Designing a minibinder against the chaperone SycN

A tryptophan sits on a strand of SycN, a chaperone from Yersinia enterocolitica serotype O:8 / biotype 1B, among both polar and hydrophobic neighbours. This sheet and an adjacent helix form the site for an 86-residue minibinder. All structures and outcomes here are computed rather than measured, with each replacement's effect inferred from a model of the complex.

Target sequence: MSWIEPIISHFCQDLGVPTSSPLSPLIQLEMAQSGTLQLEQHGATLTLWLARSLAWHRCEDAMVKALTLTAAQKSGTLPLRAGWLGESQLVLFVSLDERSLTLPLLHQAFEQLLRLQQEVLAP

Starting binder: NALEEVLEELREAIEAADEELKSGEIPKINLRELRSIGGVYILVVKSGLVSEESVQKDIDLLKSVYRQLNPDGKDDEFLKQFDFNN

Computed backbone of the complex, before any changes:
């Protein structure tokens, strides 16, 4: 059992999603309006993935905007990244060091990913 | 332009993984991150934002790193996505 499992479990409960022990290395939370949040444990890293499928005609503009916004990151924000999976999935993600993980940091990471997605998809 | 700057950052991430492999180290990037980078290249080429020729070196290096990290070939369908003639 990783020492961060209680932090992850508490975070999921804050989002209204109960978890079972032991936690999967990849946890998936479905959200009504923001798509899918995935928490991936790999080595000493926890990566949050915010994934959302887009209509075909939106993919190019959304990807360009996501790349532009992540290249213009401000000092003091987490280093958010943008990527693409499959034909239509915009992914926004950030990797956190497990050794310094706290519940507030996890909420901050999620909030920043949500804000970035909203900005990418805004008209 | 900002697209060129971001593609350079993606290339640097691929090059870092390649250097880690050459040094006998385990790359910090995992397969899902590498797939997500590959997806950006696939999208920008298919959308006509860049020519395949302009990013071919990046794609070739990405495929080389991917094969080393995934030697069993379980994700051969990912590599097929770079065949822009199908």
């Amino acid at each position: 059992m990783s020492w961060i499992e209680p932090i992850i479990s508490h975070f999921c409960q804050d989002l209204g999603v109960p978890t079972s022990s032991p936690l999967s290395p990849l946890i998936q939370l479905e959200m009504a309006q923001s798509g899918t949040l995935q928490l991936e444990q790999h080595g000493a890293t926890l990566t949050l993935w915010l994934a959302r499928s887009l209509a075909w005609h939106r993919c190019e503009d959304a990807m360009v905007k996501a790349l532009t916004l992540t290249a213009a990151q401000k000092s003091g924000t987490l280093p958010l990244r943008a990527g693409w999976l499959g034909e239509s999935q915009l992914v926004l993600f950030v990797s956190l060091d497990e050794r310094s993980l706290t519940l507030p940091l996890l909420h901050q990471a999620f909030e920043q990913l949500l804000r970035l997605q909203q900005e990418v998809l805004a008209p | 332009n900002a697209l060129e700057e971001v593609l350079e950052e993606l290339r640097e991430a691929i090059e870092a993984a390649d250097e880690e492999l050459k040094s006998g180290e385990i790359p910090k990037i995992n397969l899902r991150e590498l797939r997500s980078i590959g997806g950006v290249y696939i999208l920008v080429v298919k959308s006509g934002l860049v020519s395949e020729e302009s990013v071919q070196k990046d794609i070739d290096l990405l495929k080389s790193v991917y094969r080393q990290l995934n030697p069993d070939g379980k994700d051969d369908e990912f590599l097929k996505q770079f065949d822009f003639n199908n």

The binder's second helix crosses that tryptophan, W49, and runs past target W84 toward E60, while its first helix touches target L67. Replacements are always in the binder. Each trial is compared with the reference, the best design so far, and is carried forward only if it improves on it.

1. What does R35Y/V40M do in the second helix? Prediction: binding is essentially unchanged. Position 35 stays marginal, while methionine extends position 40's reach from target G83 to M63, L67, A82 and W84. Binder S36 and L43 lose some packing, which may offset the gain.

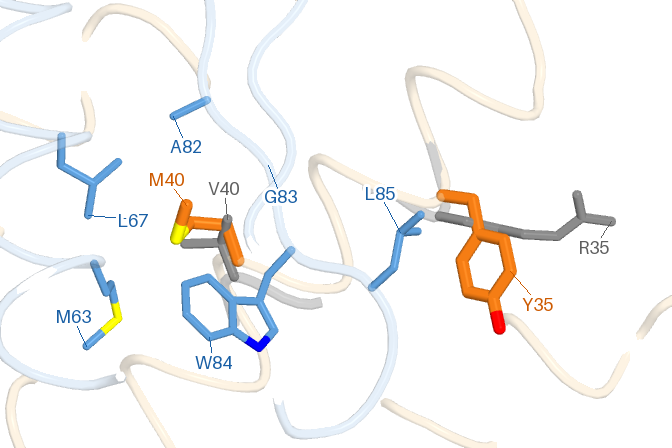
R35Y/V40M, with old side chains gray, new ones orange, and target M63, L67, G83 and W84 blue. Throughout, dashed lines are the polar contacts of just the one model drawn; only those that persist from model to model count as bonds in the text.

2. How does R32L, early in that helix, fare? Prediction: binding is reduced. Arginine lies against target W49 and hydrogen-bonds to Q38. Leucine touches W49 and E40, but its hydrocarbon side chain cannot make that bond, a likely reason for the decline.

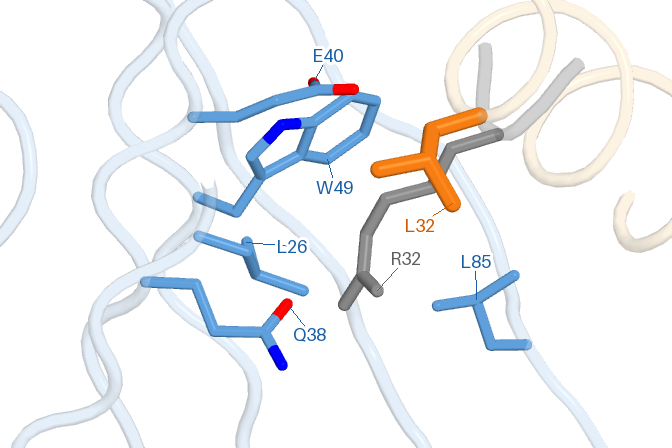
R32L beside target Q38, E40 and W49.

3. Does R67K, in the third helix, matter? Prediction: binding stays about the same. The positive charge is preserved, and neither side chain makes lasting contact with the target.

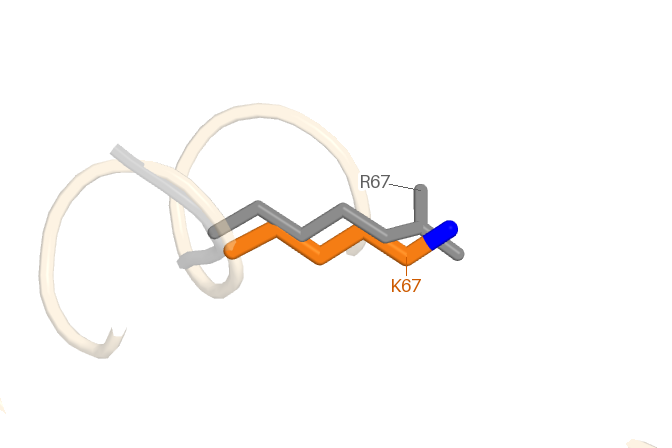
R67K, with no target residue close enough to draw.

4. What follows from L43I/S47H, late in the second helix? Prediction: binding is slightly reduced. Isoleucine keeps target C59 and W84 but loses M63, and histidine meets target W56 instead of E60. A new salt bridge from binder K46 to target E87 apparently does not compensate. Either replacement could be responsible.

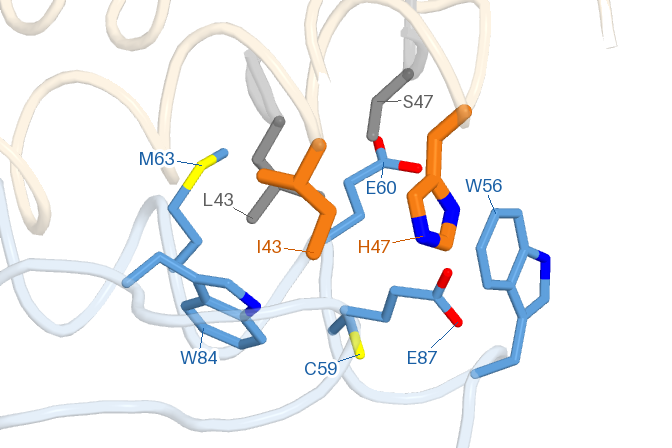
L43I/S47H near target W56, E60, M63 and W84.

5. What about E33Y in the second helix? Prediction: binding is slightly improved. Glutamate touches only target W49, whereas tyrosine also reaches F93 and hydrogen-bonds to R81. A ring with a polar tip seems to suit this aromatic patch and its charged rim. E33Y enters the reference.

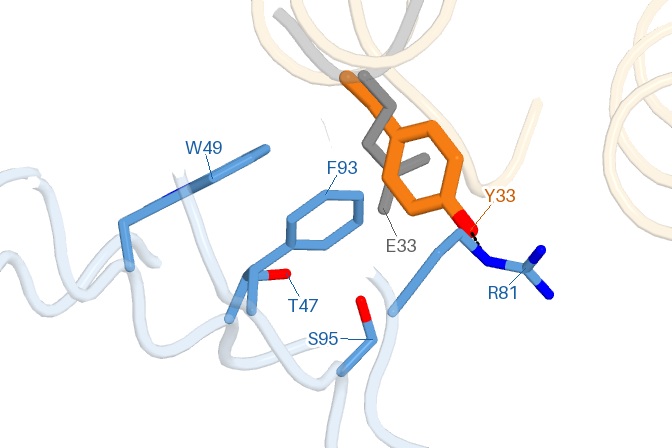
E33Y among target W49, R81 and F93.

6. How does K28S, in the loop before that helix, compare? Prediction: binding is effectively unchanged. Lysine only grazes target H42, and serine grazes H42 and T45, so neither appears to contribute much directly.

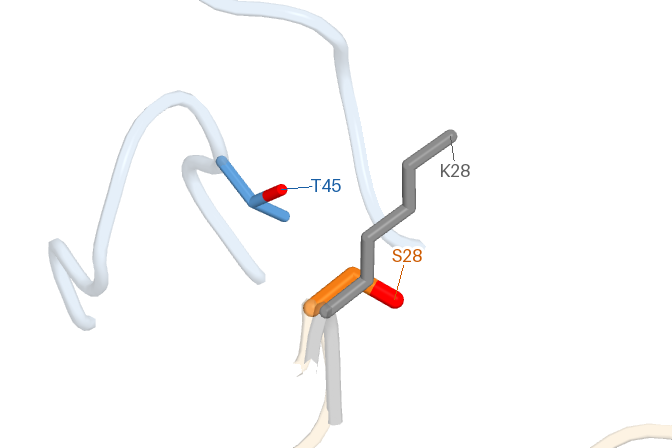
K28S near target T45.

7. What happens with R32P? Prediction: binding is greatly reduced. Proline still touches target W49, but the bond to Q38 disappears, as do those from binder N30 to target E40 and binder Y33 to target R81. Proline constrains the backbone and may displace these neighbours.

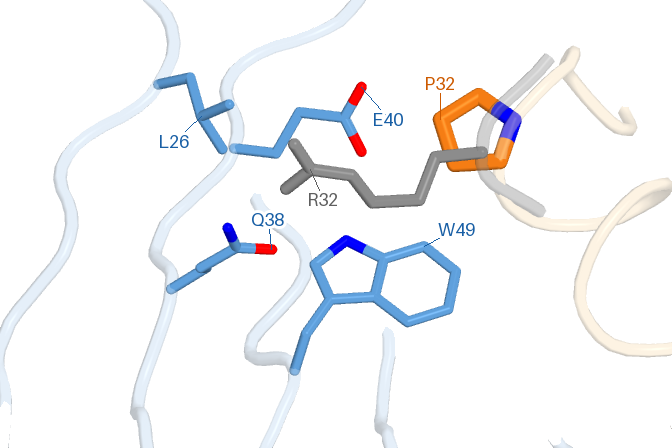
R32P facing target Q38, E40 and W49.

8. What is the effect of V44Y in the second helix? Prediction: a large reduction in binding. Valine hardly reaches target L67, while tyrosine presses against M63, V64 and L67 and hydrogen-bonds to the V64 backbone. However, binder A2, V6 and Y33 lose contacts, suggesting that the bulky ring shifts the whole binder.

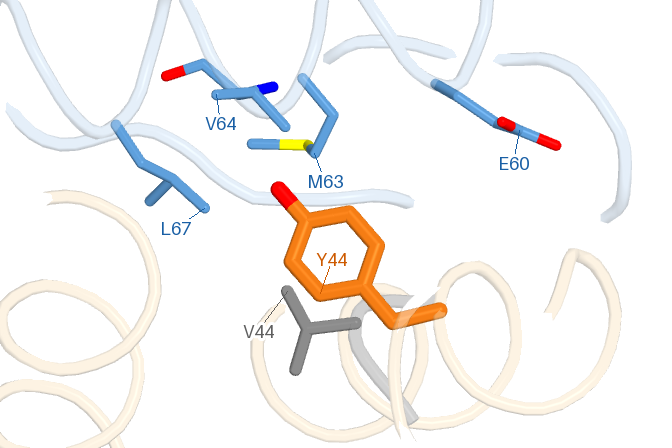
V44Y beside target M63, V64 and L67.

9. How does Y33E/L49F perform? Prediction: binding is sharply reduced. The restored glutamate keeps target W49 and bonds to S95, but gives up F93 and R81. Phenylalanine, in the loop after the second helix, settles on target V64. Losing tyrosine probably costs something, though its slight benefit in trial 5 suggests that L49F also contributes.

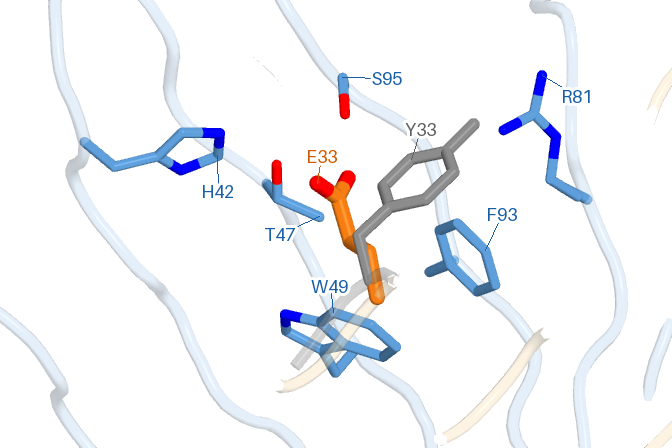
Y33E with target W49, R81, F93 and S95.

10. Does K28Q make a difference? Prediction: binding is reduced. Like serine, glutamine merely brushes target H42 and T45, so these contacts do not explain the result. Elsewhere, binder Y33 loses target W49 and binder V40 loses target M63.

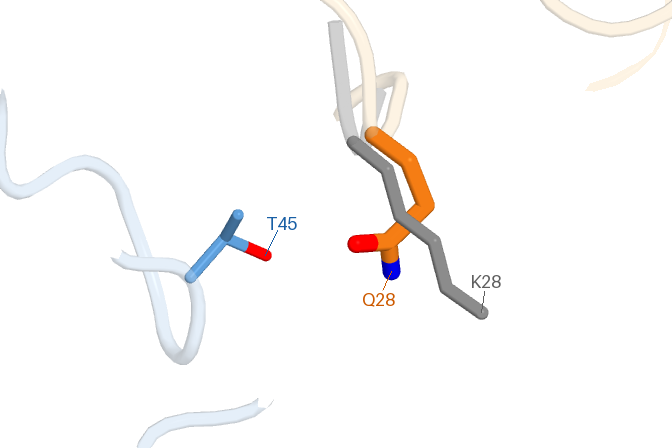
K28Q near target T45.

11. What comes of R32G? Prediction: binding is greatly reduced. Without a side chain, position 32 loses its bond to target Q38 and almost all contact with W49. Glycine's flexibility may also loosen the helix.

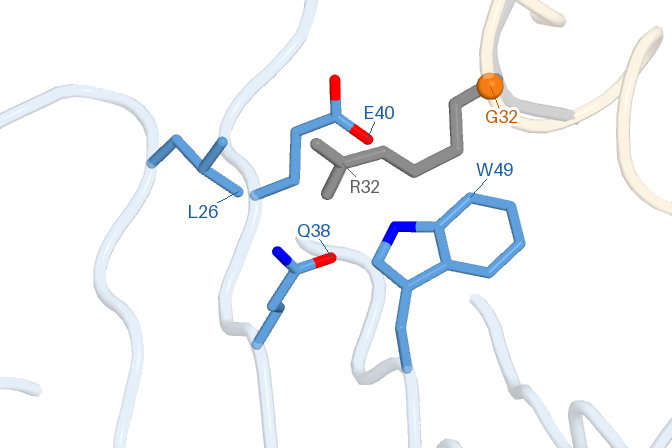
R32G opposite target Q38, E40 and W49.

12. How does G39I, midway along the second helix, fare? Prediction: binding is strongly reduced. Glycine lies just within reach of target W84, and with isoleucine the binder cannot be placed reliably. A branched side chain may have no room here, but no dependable structure confirms that.

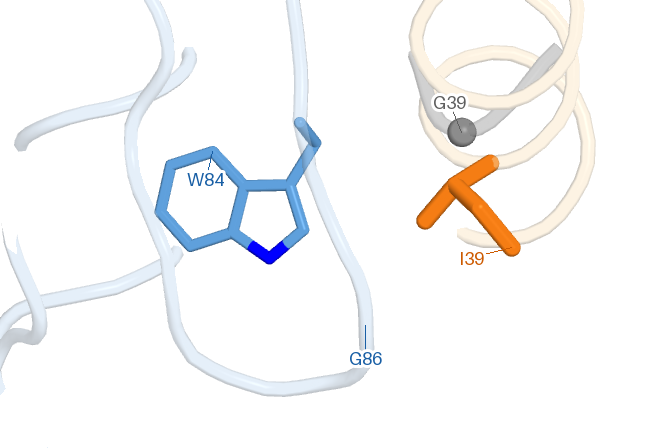
G39I near target W84 and G86.

13. What does V6I do in the first helix? Prediction: it reduces binding. Both side chains rest on target L67 and A71, but binder A2 loses target T68 and binder Y33 loses target W49. The larger branched side chain may nudge the helices, although its own contacts offer no clear explanation.

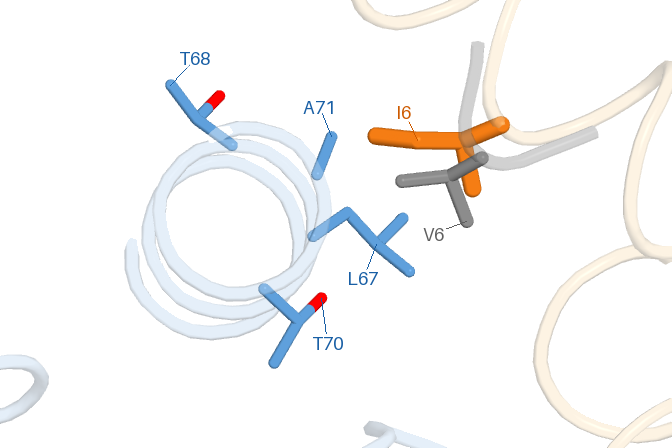
V6I beside target L67 and A71.

14. What about V6K/I29M? Prediction: a slight improvement in binding. Lysine lies along target L67 and T68 instead of L67 and A71, plausibly packing through its flexible hydrocarbon stem. Loop position 29 has no persistent target contact before or after. Their effects cannot be separated, and both join the reference.

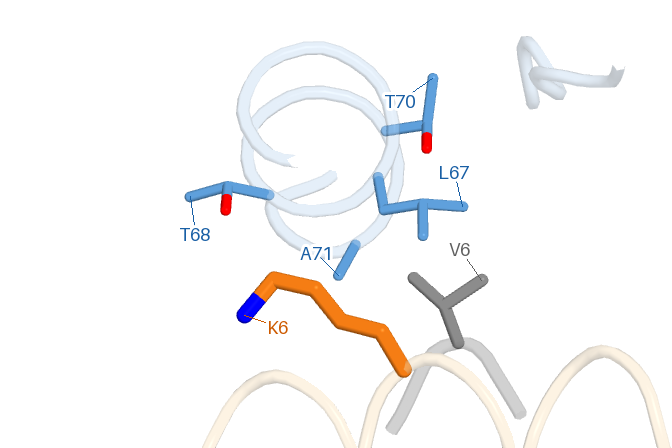
V6K with target L67, T68 and A71.

15. How does S36A, in the second helix, compare? Prediction: binding is improved. Serine touches target G83 and L85, whereas alanine nestles against W49, L85 and F93. The backbone hydrogen bond to target W84 persists. Removing a hydroxyl probably suits these hydrophobic surroundings, and alanine also favors helices. The reference takes on S36A.

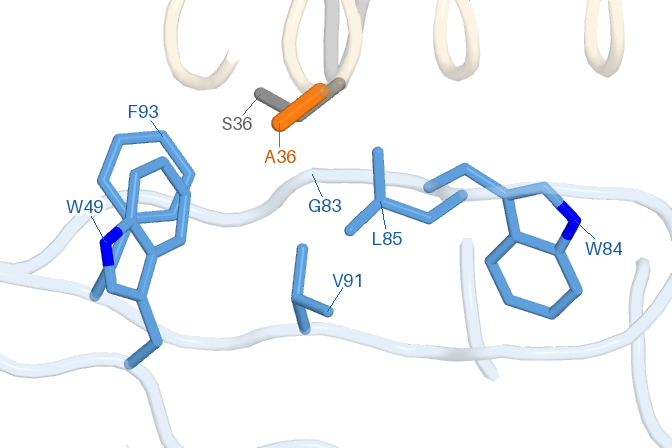
S36A among target W49, W84, L85 and F93.

16. What happens with Y33W? Prediction: binding is reduced. In this reference, tyrosine contacts target W49 and F93, while tryptophan contacts R81 and F93. The larger ring may fit poorly beside W49, and the first helix's contacts also rearrange.

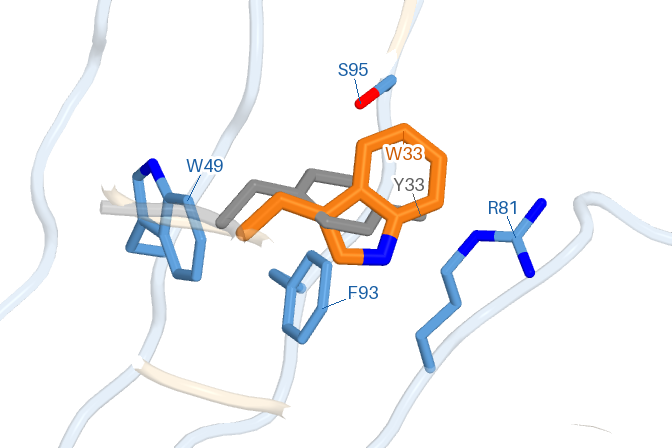
Y33W beside target W49, R81 and F93.

17. What follows from N30Q, just before the second helix? Prediction: binding is greatly reduced. Both amides touch target H42, but the longer glutamine bonds to T47 instead of E40. Reach appears to matter, and a new salt bridge from binder R32 to target E40 does not make up the difference.

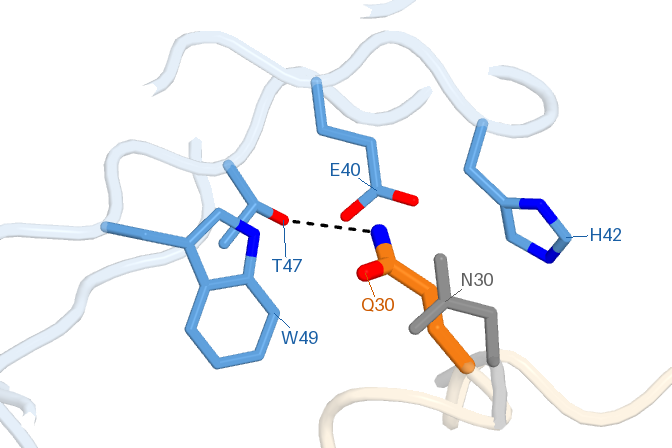
N30Q near target E40, H42 and T47.

18. How does K6Q/R32I perform? Prediction: a large reduction in binding. Glutamine keeps target L67 and A71 but loses T68, and isoleucine keeps target W49 but loses the Q38 bond. The other replacements of R32 point toward R32I as a cause, though K6Q may share responsibility.

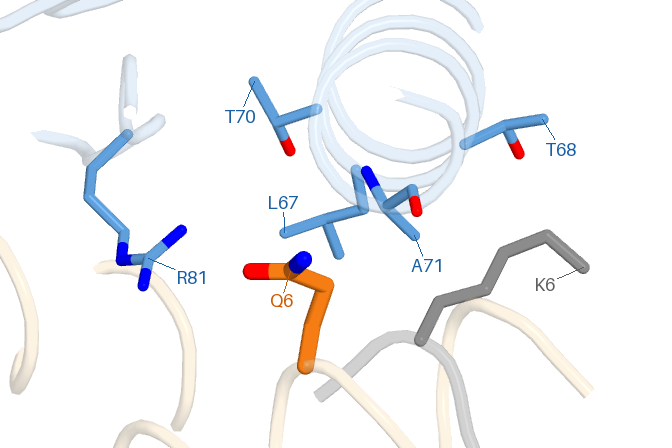
K6Q with target L67, T68 and A71.

19. What is the effect of A36H? Prediction: binding is reduced. Histidine retains target W49, L85 and the backbone bond to W84, but exchanges F93 for V91. Its polar ring probably fits this close hydrophobic spot less well than a methyl group.

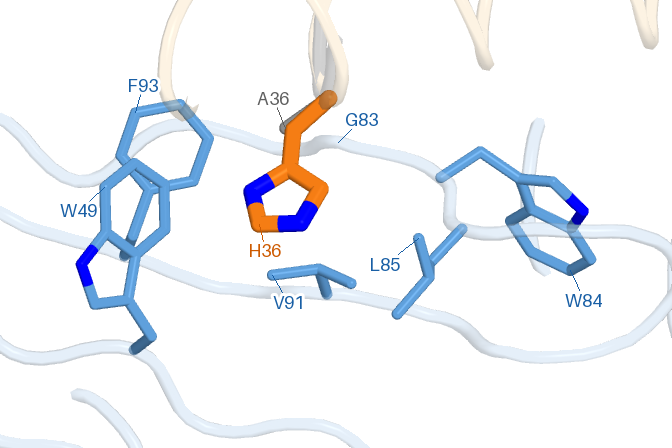
A36H among target W49, L85, V91 and F93.

The best design comes from trial 15 and carries V6K/I29M/E33Y/S36A. Its predicted binding is greatly improved over the start, and its interface is modelled with confidence.

Final binder: NALEEKLEELREAIEAADEELKSGEIPKMNLRYLRAIGGVYILVVKSGLVSEESVQKDIDLLKSVYRQLNPDGKDDEFLKQFDFNN

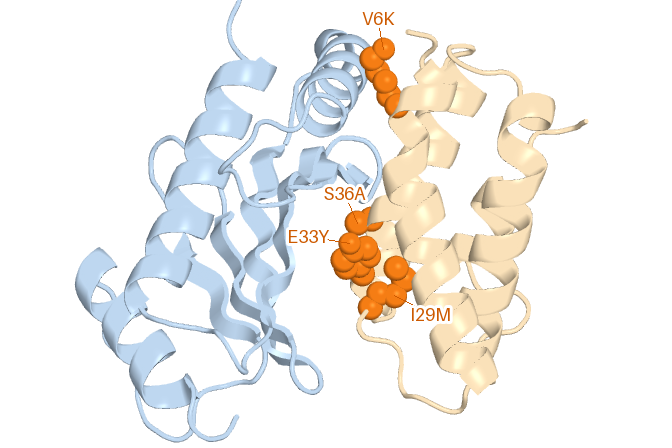
The final complex, with the target pale blue, the binder pale orange and side chains that differ from the start as orange spheres.

The predictions favor a binder anchored on the target's sheet through four positions. Asparagine at 30 bonds to target E40, and arginine at 32 bonds to target Q38 while lying on W49. Tyrosine at 33 covers target W49 and F93. A small, nonpolar alanine at 36 fits against target W49, L85 and F93 while its backbone bonds to W84.

Along the target's helix, the favored design sets L3, K6, L7 and V40 against target L67, L43 against target M63, and the polar S47 against target E60, although their individual contributions are not isolated. The predictions argue against bulky residues at binder positions 36, 39 and 44, isoleucine at 6, glutamine at 28 or 30, tryptophan at 33, and trading the arginine at 32 for a side chain that cannot hydrogen-bond.